# Designing a minibinder for a putative anti-sigma factor antagonist from Ilumatobacter

Target sequence: MREPSGQLDLEIVVRGEIGHPRAELRVAGEFDRLQVGRFDKAATALSEAIEQLTVDLSRTTIIDSAALGSLVRLRHALDRRGCTLRVVVATPFQETVLRVSGLFDFLGVEVGDRP

Starting binder: NKNKIKKIIYFLKIYKEFYKEVDNMEDDDESLKELLKISKKKSGKSVEELEELLEKGDPKKAIKLIEKLLNAVD

Predicted starting complex, target first:
Amino acid sequence: MREPSGQLDLEIVVRGEIGHPRAELRVAGEFDRLQVGRFDKAATALSEAIEQLTVDLSRTTIIDSAALGSLVRLRHALDRRGCTLRVVVATPFQETVLRVSGLFDFLGVEVGDRP
Amino acid sequence: NKNKIKKIIYFLKIYKEFYKEVDNMEDDDESLKELLKISKKKSGKSVEELEELLEKGDPKKAIKLIEKLLNAVD
């Protein structure tokens, strides 16, 4: 397990029933301009074979404008493929970034459990 | 309150940077740009109010507005 300080950790969980595959992409750490390339590659690869992708941001500590850009482009690309996007947040910081930006409804954000 | 104000300033910075990039979108996806402009309108008045409150030096009202935004969708 790699532990780079101030970097992005991505965990992939594949689920679902036969014919209705789903995946979760769990994001931890700093989701920012330096890291969006890794996120984009993982999300694109997962989206090719699933009906629903959940992006779980509950363990992120930073979300910047580049991360928001990745999420909206992902939402749009998934729409064209018929794959639904869910975005999960857990902290007031995460929730506020998405609400102030006006993206809460657009990204289908859900508020999860708080630690 | 200083940490809360720093977060509000950060949120406004992110908002402005993000929508500047949206305005520069002319690529191959004009429909995404249009959808994001709709999303911007939903938040724009609150953002304008936050900016005014910080400019006038009223951080307590700015914090209260953010808390309203979180509660209004609860």

All structures and effects described here come from computation rather than experiment.

## Step 1: Y15V/L32S

Per the model, Y15V/L32S probably impairs recognition of the target severely. In the starting binder, Tyr15 of helix 1 rests against target Ser101, and Leu32 of helix 2 against Arg73, His76 and Phe106. The mutant cannot be placed reliably. Both side chains shrink, so lost packing is a plausible cause, though either mutation could be responsible.

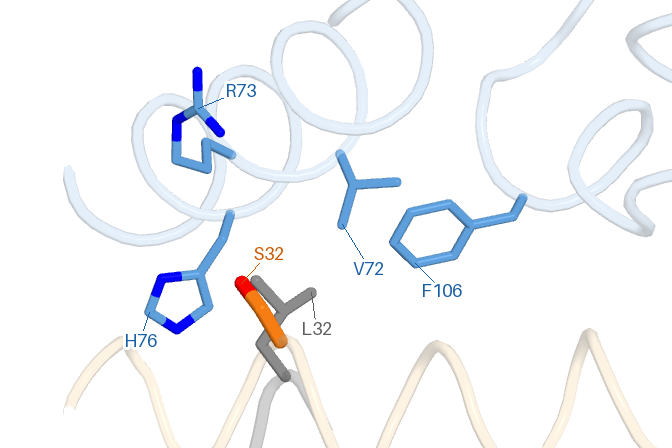
L32S near target Val72, Arg73, His76 and Phe106, with the old side chain gray, the new one orange and target residues blue. These views use one predicted model apiece and draw its polar contacts as dashes; the text goes by what most predictions agree on, which may be fewer bonds.

## Step 2: E21Q/L35F

E21Q/L35F brings a large decrease in predicted binding. On helix 1, Glu21 forms a salt bridge with target Arg33; neutral Gln21 instead hydrogen-bonds to the backbone of Ser65. Phe35 keeps Leu35's contact with target Phe106, but packing shifts elsewhere, with binder Phe11 leaving Phe93 and Thr96. The lost charge pair and the added bulk are both suspects.

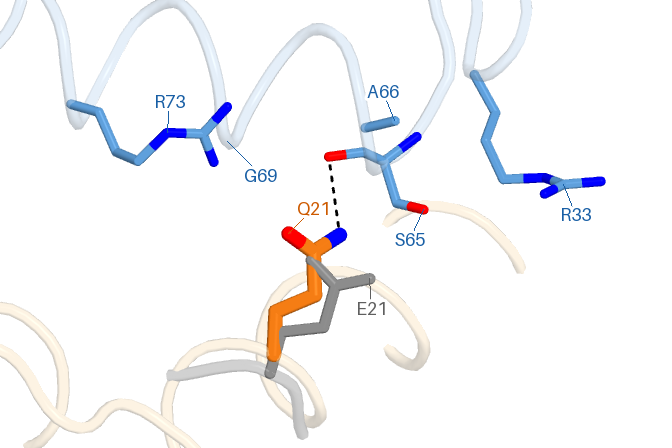
E21Q with target Arg33, Ser65 and nearby residues.

## Step 3: I14A

Modelled binding deteriorates sharply after I14A. Ile14, on helix 1, lies against target Asp64, Ser65 and Leu68, and with alanine there, no dependable complex emerges. This single mutation suggests that a methyl group is too small to fill the space.

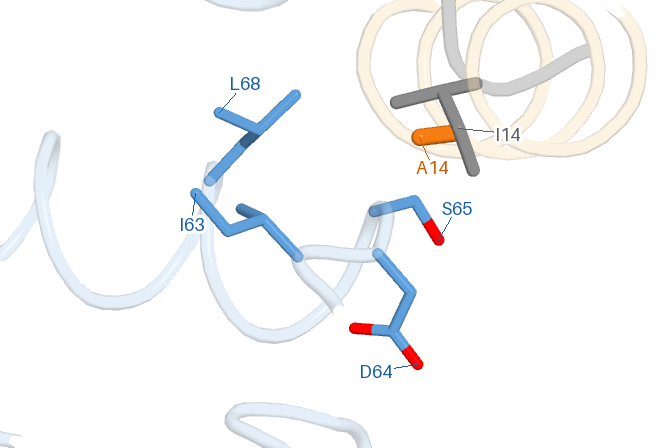
I14A beside target Ile63, Asp64, Ser65 and Leu68.

## Step 4: V73L

The binder with V73L is predicted to underperform the incumbent, which is still the starting design. Val73, in the binder's C-terminal tail, only grazes target Arg99, whereas the longer leucine settles against it. The added contact does not explain the loss.

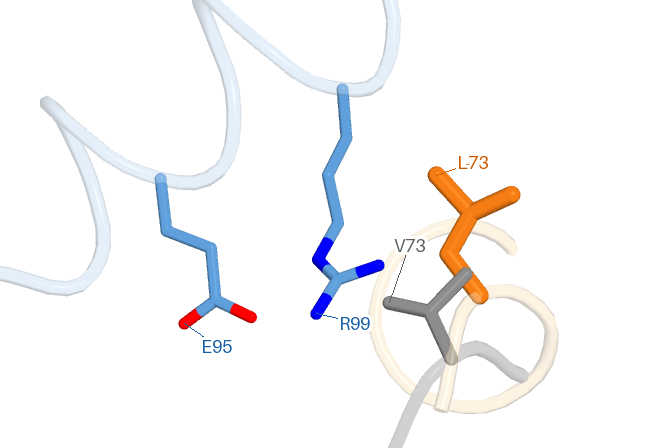
V73L near target Glu95 and Arg99.

## Step 5: Y19A/L32Y

With Y19A/L32Y, the binder's predicted hold loosens greatly. Alanine cannot make the hydrogen bond from Tyr19, on helix 1, to the backbone of target Ser101. Tyrosine may also be too bulky for Leu32's place against Arg73, His76 and Phe106. The mutant's position is too uncertain to test either idea.

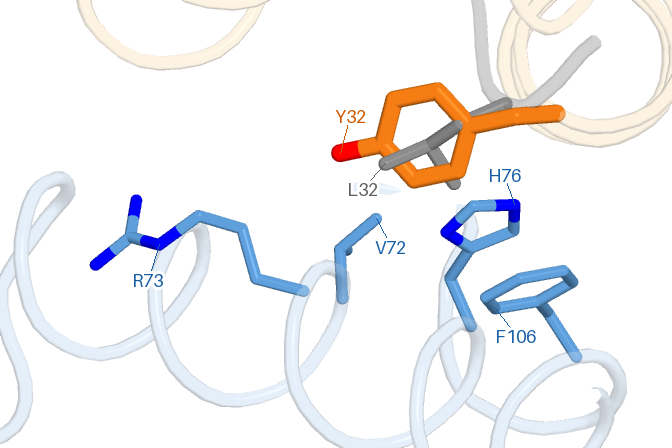
L32Y among target Val72, Arg73, His76 and Phe106.

## Step 6: L32I/L35P

The model suggests that L32I/L35P impairs recognition. Ile32 retains target His76 but loses Arg73 and Phe106. Pro35 still meets Phe106, and binder Ser39 gains packing and a backbone hydrogen bond with target Gly102. Isoleucine's different branching may fit less well, or proline, which lacks a backbone NH, may strain helix 2.

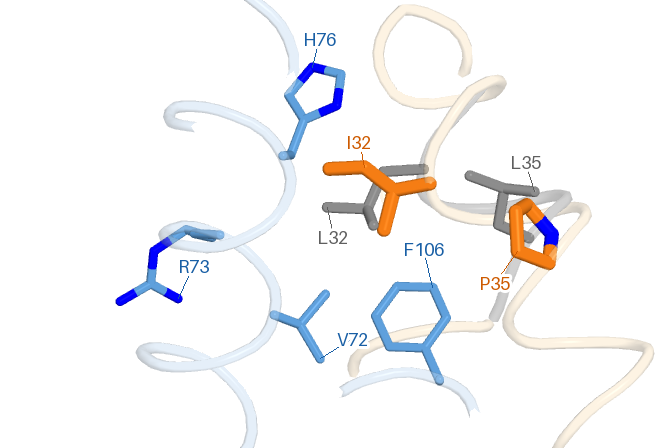
L32I/L35P with target Val72, Arg73, His76 and Phe106.

## Step 7: S39I

S39I gives an increase in predicted binding and becomes the incumbent. Ser39, on helix 2, merely brushes target Gly102, Leu103 and Phe106, while isoleucine nestles against them. Covering this largely nonpolar patch apparently outweighs some losses: binder Tyr19 stops packing against Ser101, Leu36 leaves Phe106, and Ser43 gives up its hydrogen bond to the Val100 backbone.

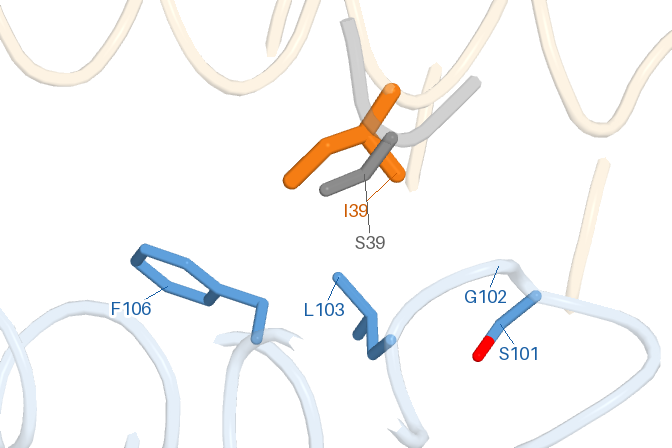
S39I beside target Ser101, Gly102, Leu103 and Phe106.

## Step 8: Y10F/E17A

Computed binding falls steeply after Y10F/E17A. On helix 1, Tyr10 hydrogen-bonds to the backbone of target Ile63 and leans on Phe93, while Glu17 hydrogen-bonds to Ser65. Both replacements remove the bonding group, and the model finds no convincing arrangement. At least one of these bonds may help to position the helix.

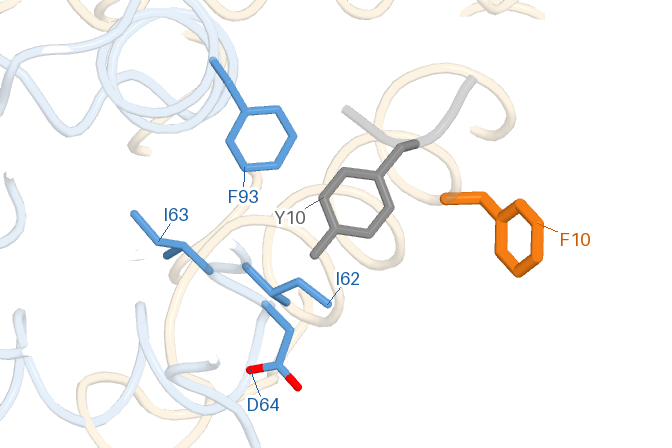
Y10F, overlaid on the earlier design's pose, with target Ile62, Ile63, Asp64 and Phe93.

## Step 9: I14V/L70M

The binder with I14V/L70M is expected to roughly match the incumbent, and is not kept. Val14 preserves the contacts with target Asp64, Ser65 and Leu68, so valine seems to supply enough bulk where alanine does not. On helix 3, Met70 keeps Leu70's contacts with target Glu95 and Thr96 and also reaches Pro92.

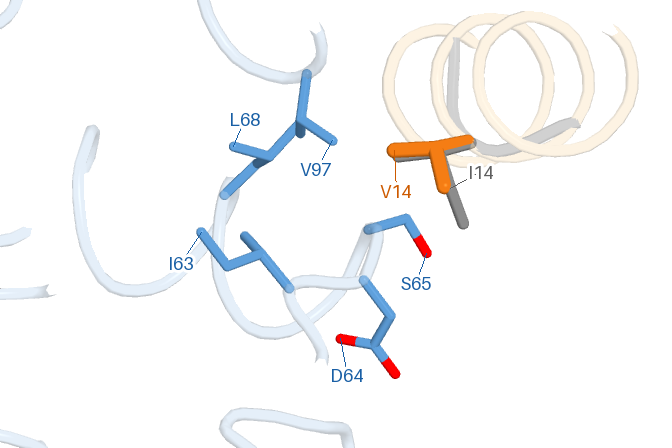
I14V with target Asp64, Ser65, Leu68 and their neighbors.

## Step 10: Y19V/L70Y

Y19V/L70Y markedly loosens the modelled hold on the target. Val19 loses the hydrogen bond to the Ser101 backbone and makes no lasting contact, while Tyr70 keeps target Thr96 but loses Glu95. Other contacts rearrange: binder Met25 gains Gly69, for example, while Ile14 leaves Ser65 and Tyr15 leaves Ser101. Either mutation might have shifted the binder's seating.

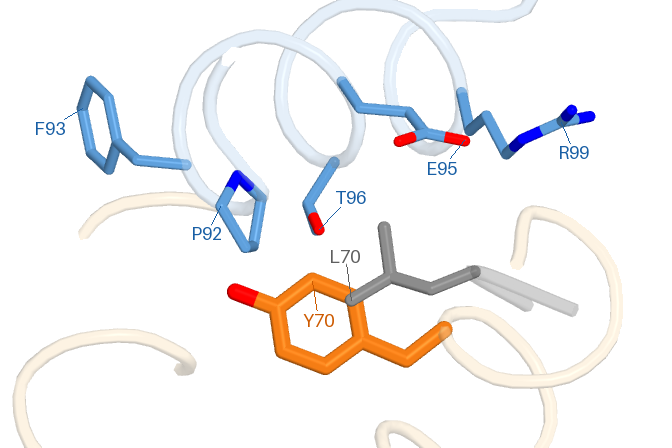
L70Y near target Pro92, Phe93, Glu95, Thr96 and Arg99.

## Step 11: Y19F/L36V

According to the model, Y19F/L36V probably does severe harm to recognition, and the resulting complex is uncertain. Phe19 keeps the ring but lacks the hydroxyl that bonds to target Ser101, and valine shortens the helix 2 side chain that meets Val72. The three Tyr19 replacements all fare badly, which fits a role for the hydroxyl, but each comes with another mutation.

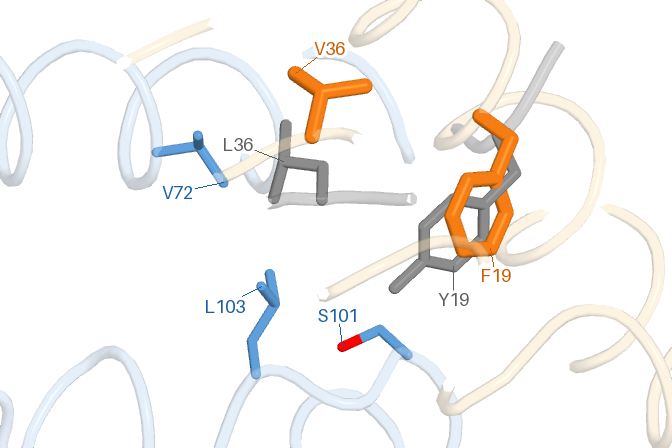
Y19F/L36V with target Val72, Ser101 and Leu103.

## Step 12: K7N

Predicted binding shows a large decrease with K7N. Lys7, early in helix 1, has no persistent contact with the target, yet the asparagine variant cannot be placed with confidence. The contacts offer no explanation.

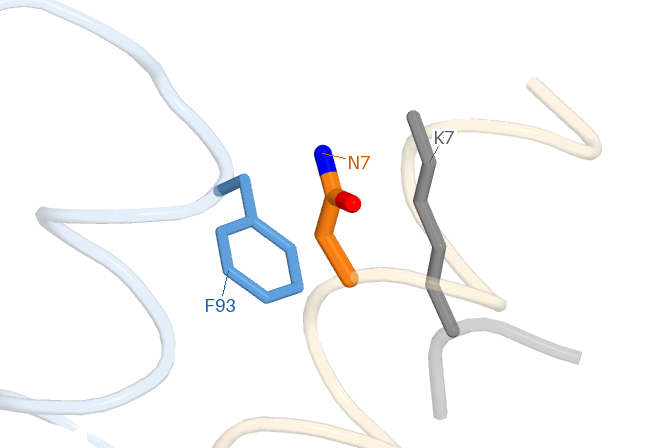
K7N, overlaid on the earlier design's pose, near target Phe93.

## Step 13: K7N/D74N

Modelled binding improves after K7N/D74N, and both mutations join S39I in the incumbent. Asn7 now rests against target Phe93, while the binder's last residue makes no lasting contact as either aspartate or asparagine.

Given step 12, K7N cannot take the credit alone. Adding D74N reverses the outcome, perhaps by restoring the net charge that K7N changes, but D74N is never tested by itself. So large a swing from a residue outside the interface may also reflect uncertainty in the prediction.

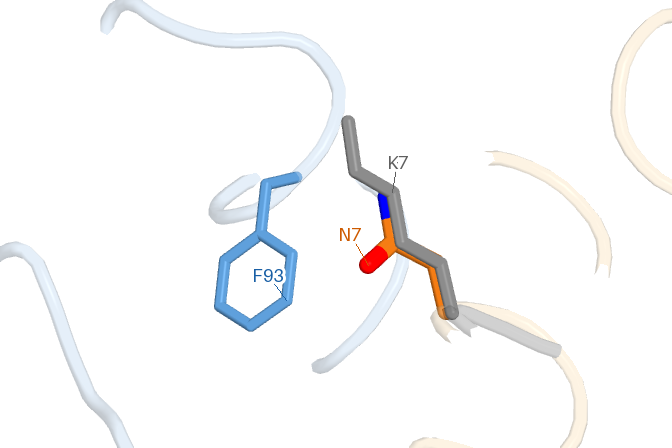
K7N beside target Phe93.

## Step 14: L12I/E30K

The binder with L12I/E30K is predicted to fall far short of the incumbent and has no trustworthy placement. Neither Leu12 in helix 1 nor Glu30 in helix 2 steadily touches the target, so contacts do not account for this. The branching change or the charge reversal might disturb the binder's own structure.

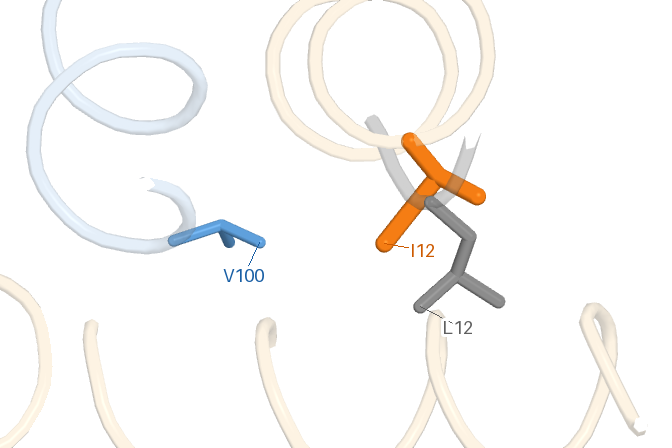
L12I, overlaid on the earlier design's pose, near target Val100.

## Step 15: Y15S

With Y15S, the computed hold weakens greatly. Ser15 still touches target Ser101 and even adds a hydrogen bond to its backbone, as does binder Ser43, while Leu32 loses target Arg73. The new bonds apparently cannot replace tyrosine's bulk, a reading that also fits the valine in step 1.

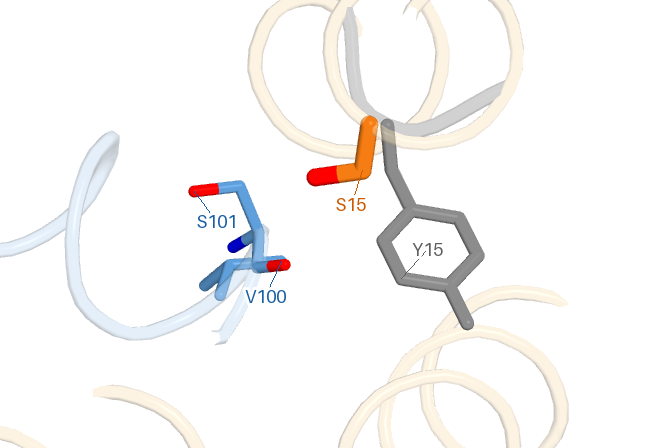
Y15S beside target Val100 and Ser101.

## Step 16: L35E

Per the model, L35E probably leaves recognition about intact, and the incumbent stays. Leu35 lies against target Phe106, which glutamate only skims. That contact therefore seems dispensable, suggesting that the losses in steps 2 and 6 stem from the partner mutations or from the particular shapes of phenylalanine and proline.

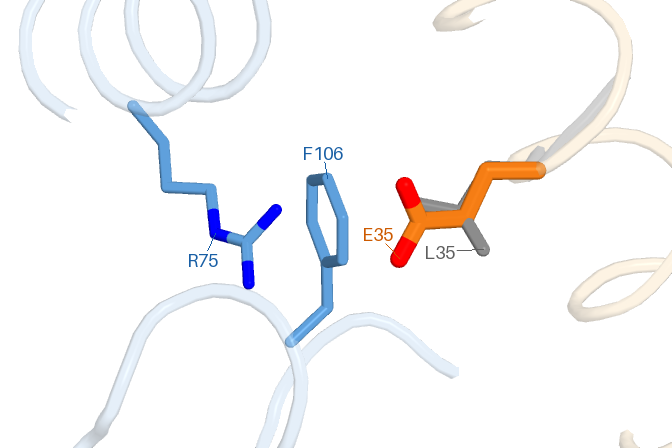
L35E near target Arg75 and Phe106.

## Step 17: E26D

E26D makes no appreciable change to predicted binding and is not carried forward. This position, in the loop between binder helices 1 and 2, has no sustained target contact before or after. Shortening the side chain while keeping its charge seems to matter little.

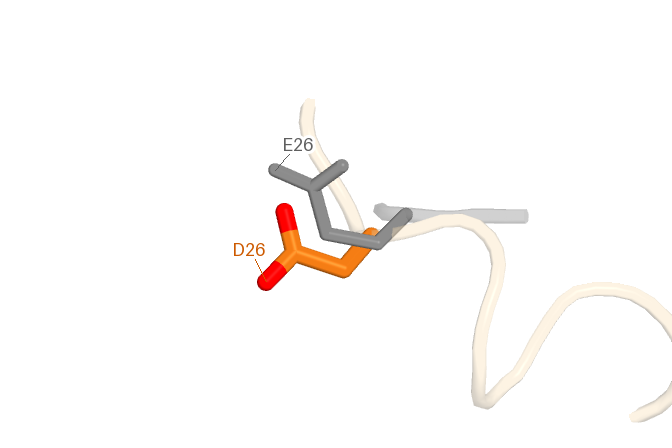
E26D, with no target residue close enough to be drawn.

## The resulting design

The best design is the one from step 13, carrying K7N/S39I/D74N. It is predicted to bind better than the starting design, and its modelled interface is confident.

Final binder: NKNKIKNIIYFLKIYKEFYKEVDNMEDDDESLKELLKIIKKKSGKSVEELEELLEKGDPKKAIKLIEKLLNAVN

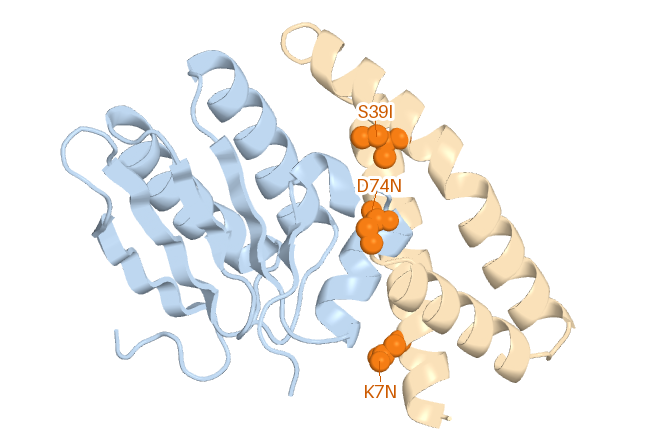
The whole final complex, with the target pale blue, the binder pale orange and side chains that differ from the start as orange spheres.

## What this target wants from a binder

The predictions favor hydrophobic coverage along binder helix 1. Position 14 needs more bulk than alanine against target Asp64, Ser65 and Leu68, with isoleucine or apparently valine sufficing, and position 15 does far better with tyrosine than serine against Ser101. Binder Phe11, against Phe93, Thr96, Val97 and Val100, and Phe18, against Leu68, Gly69, Val72 and Leu103, look central but are never mutated.

The predictions also favor keeping the binder's polar links: Tyr10 to the Ile63 backbone, Glu17 to Ser65, Tyr19 to the Ser101 backbone and Glu21 to Arg33. The evidence for each comes only from paired mutations.

On helix 2, the clearest gain comes from isoleucine at position 39, covering target Gly102, Leu103 and Phe106. Leucine appears preferable at 32 and 36, both near target Val72, while position 35 tolerates glutamate. Further along the binder, position 70 seems to accept leucine or methionine against target Glu95 and Thr96, and position 73 prefers valine to leucine beside Arg99.

The modelled outcomes argue against cutting positions 14 and 15 down to small residues, removing the polar links, or introducing K7N without D74N. An extra contact or hydrogen bond does not by itself predict better binding, and residues outside the interface are not always free to change.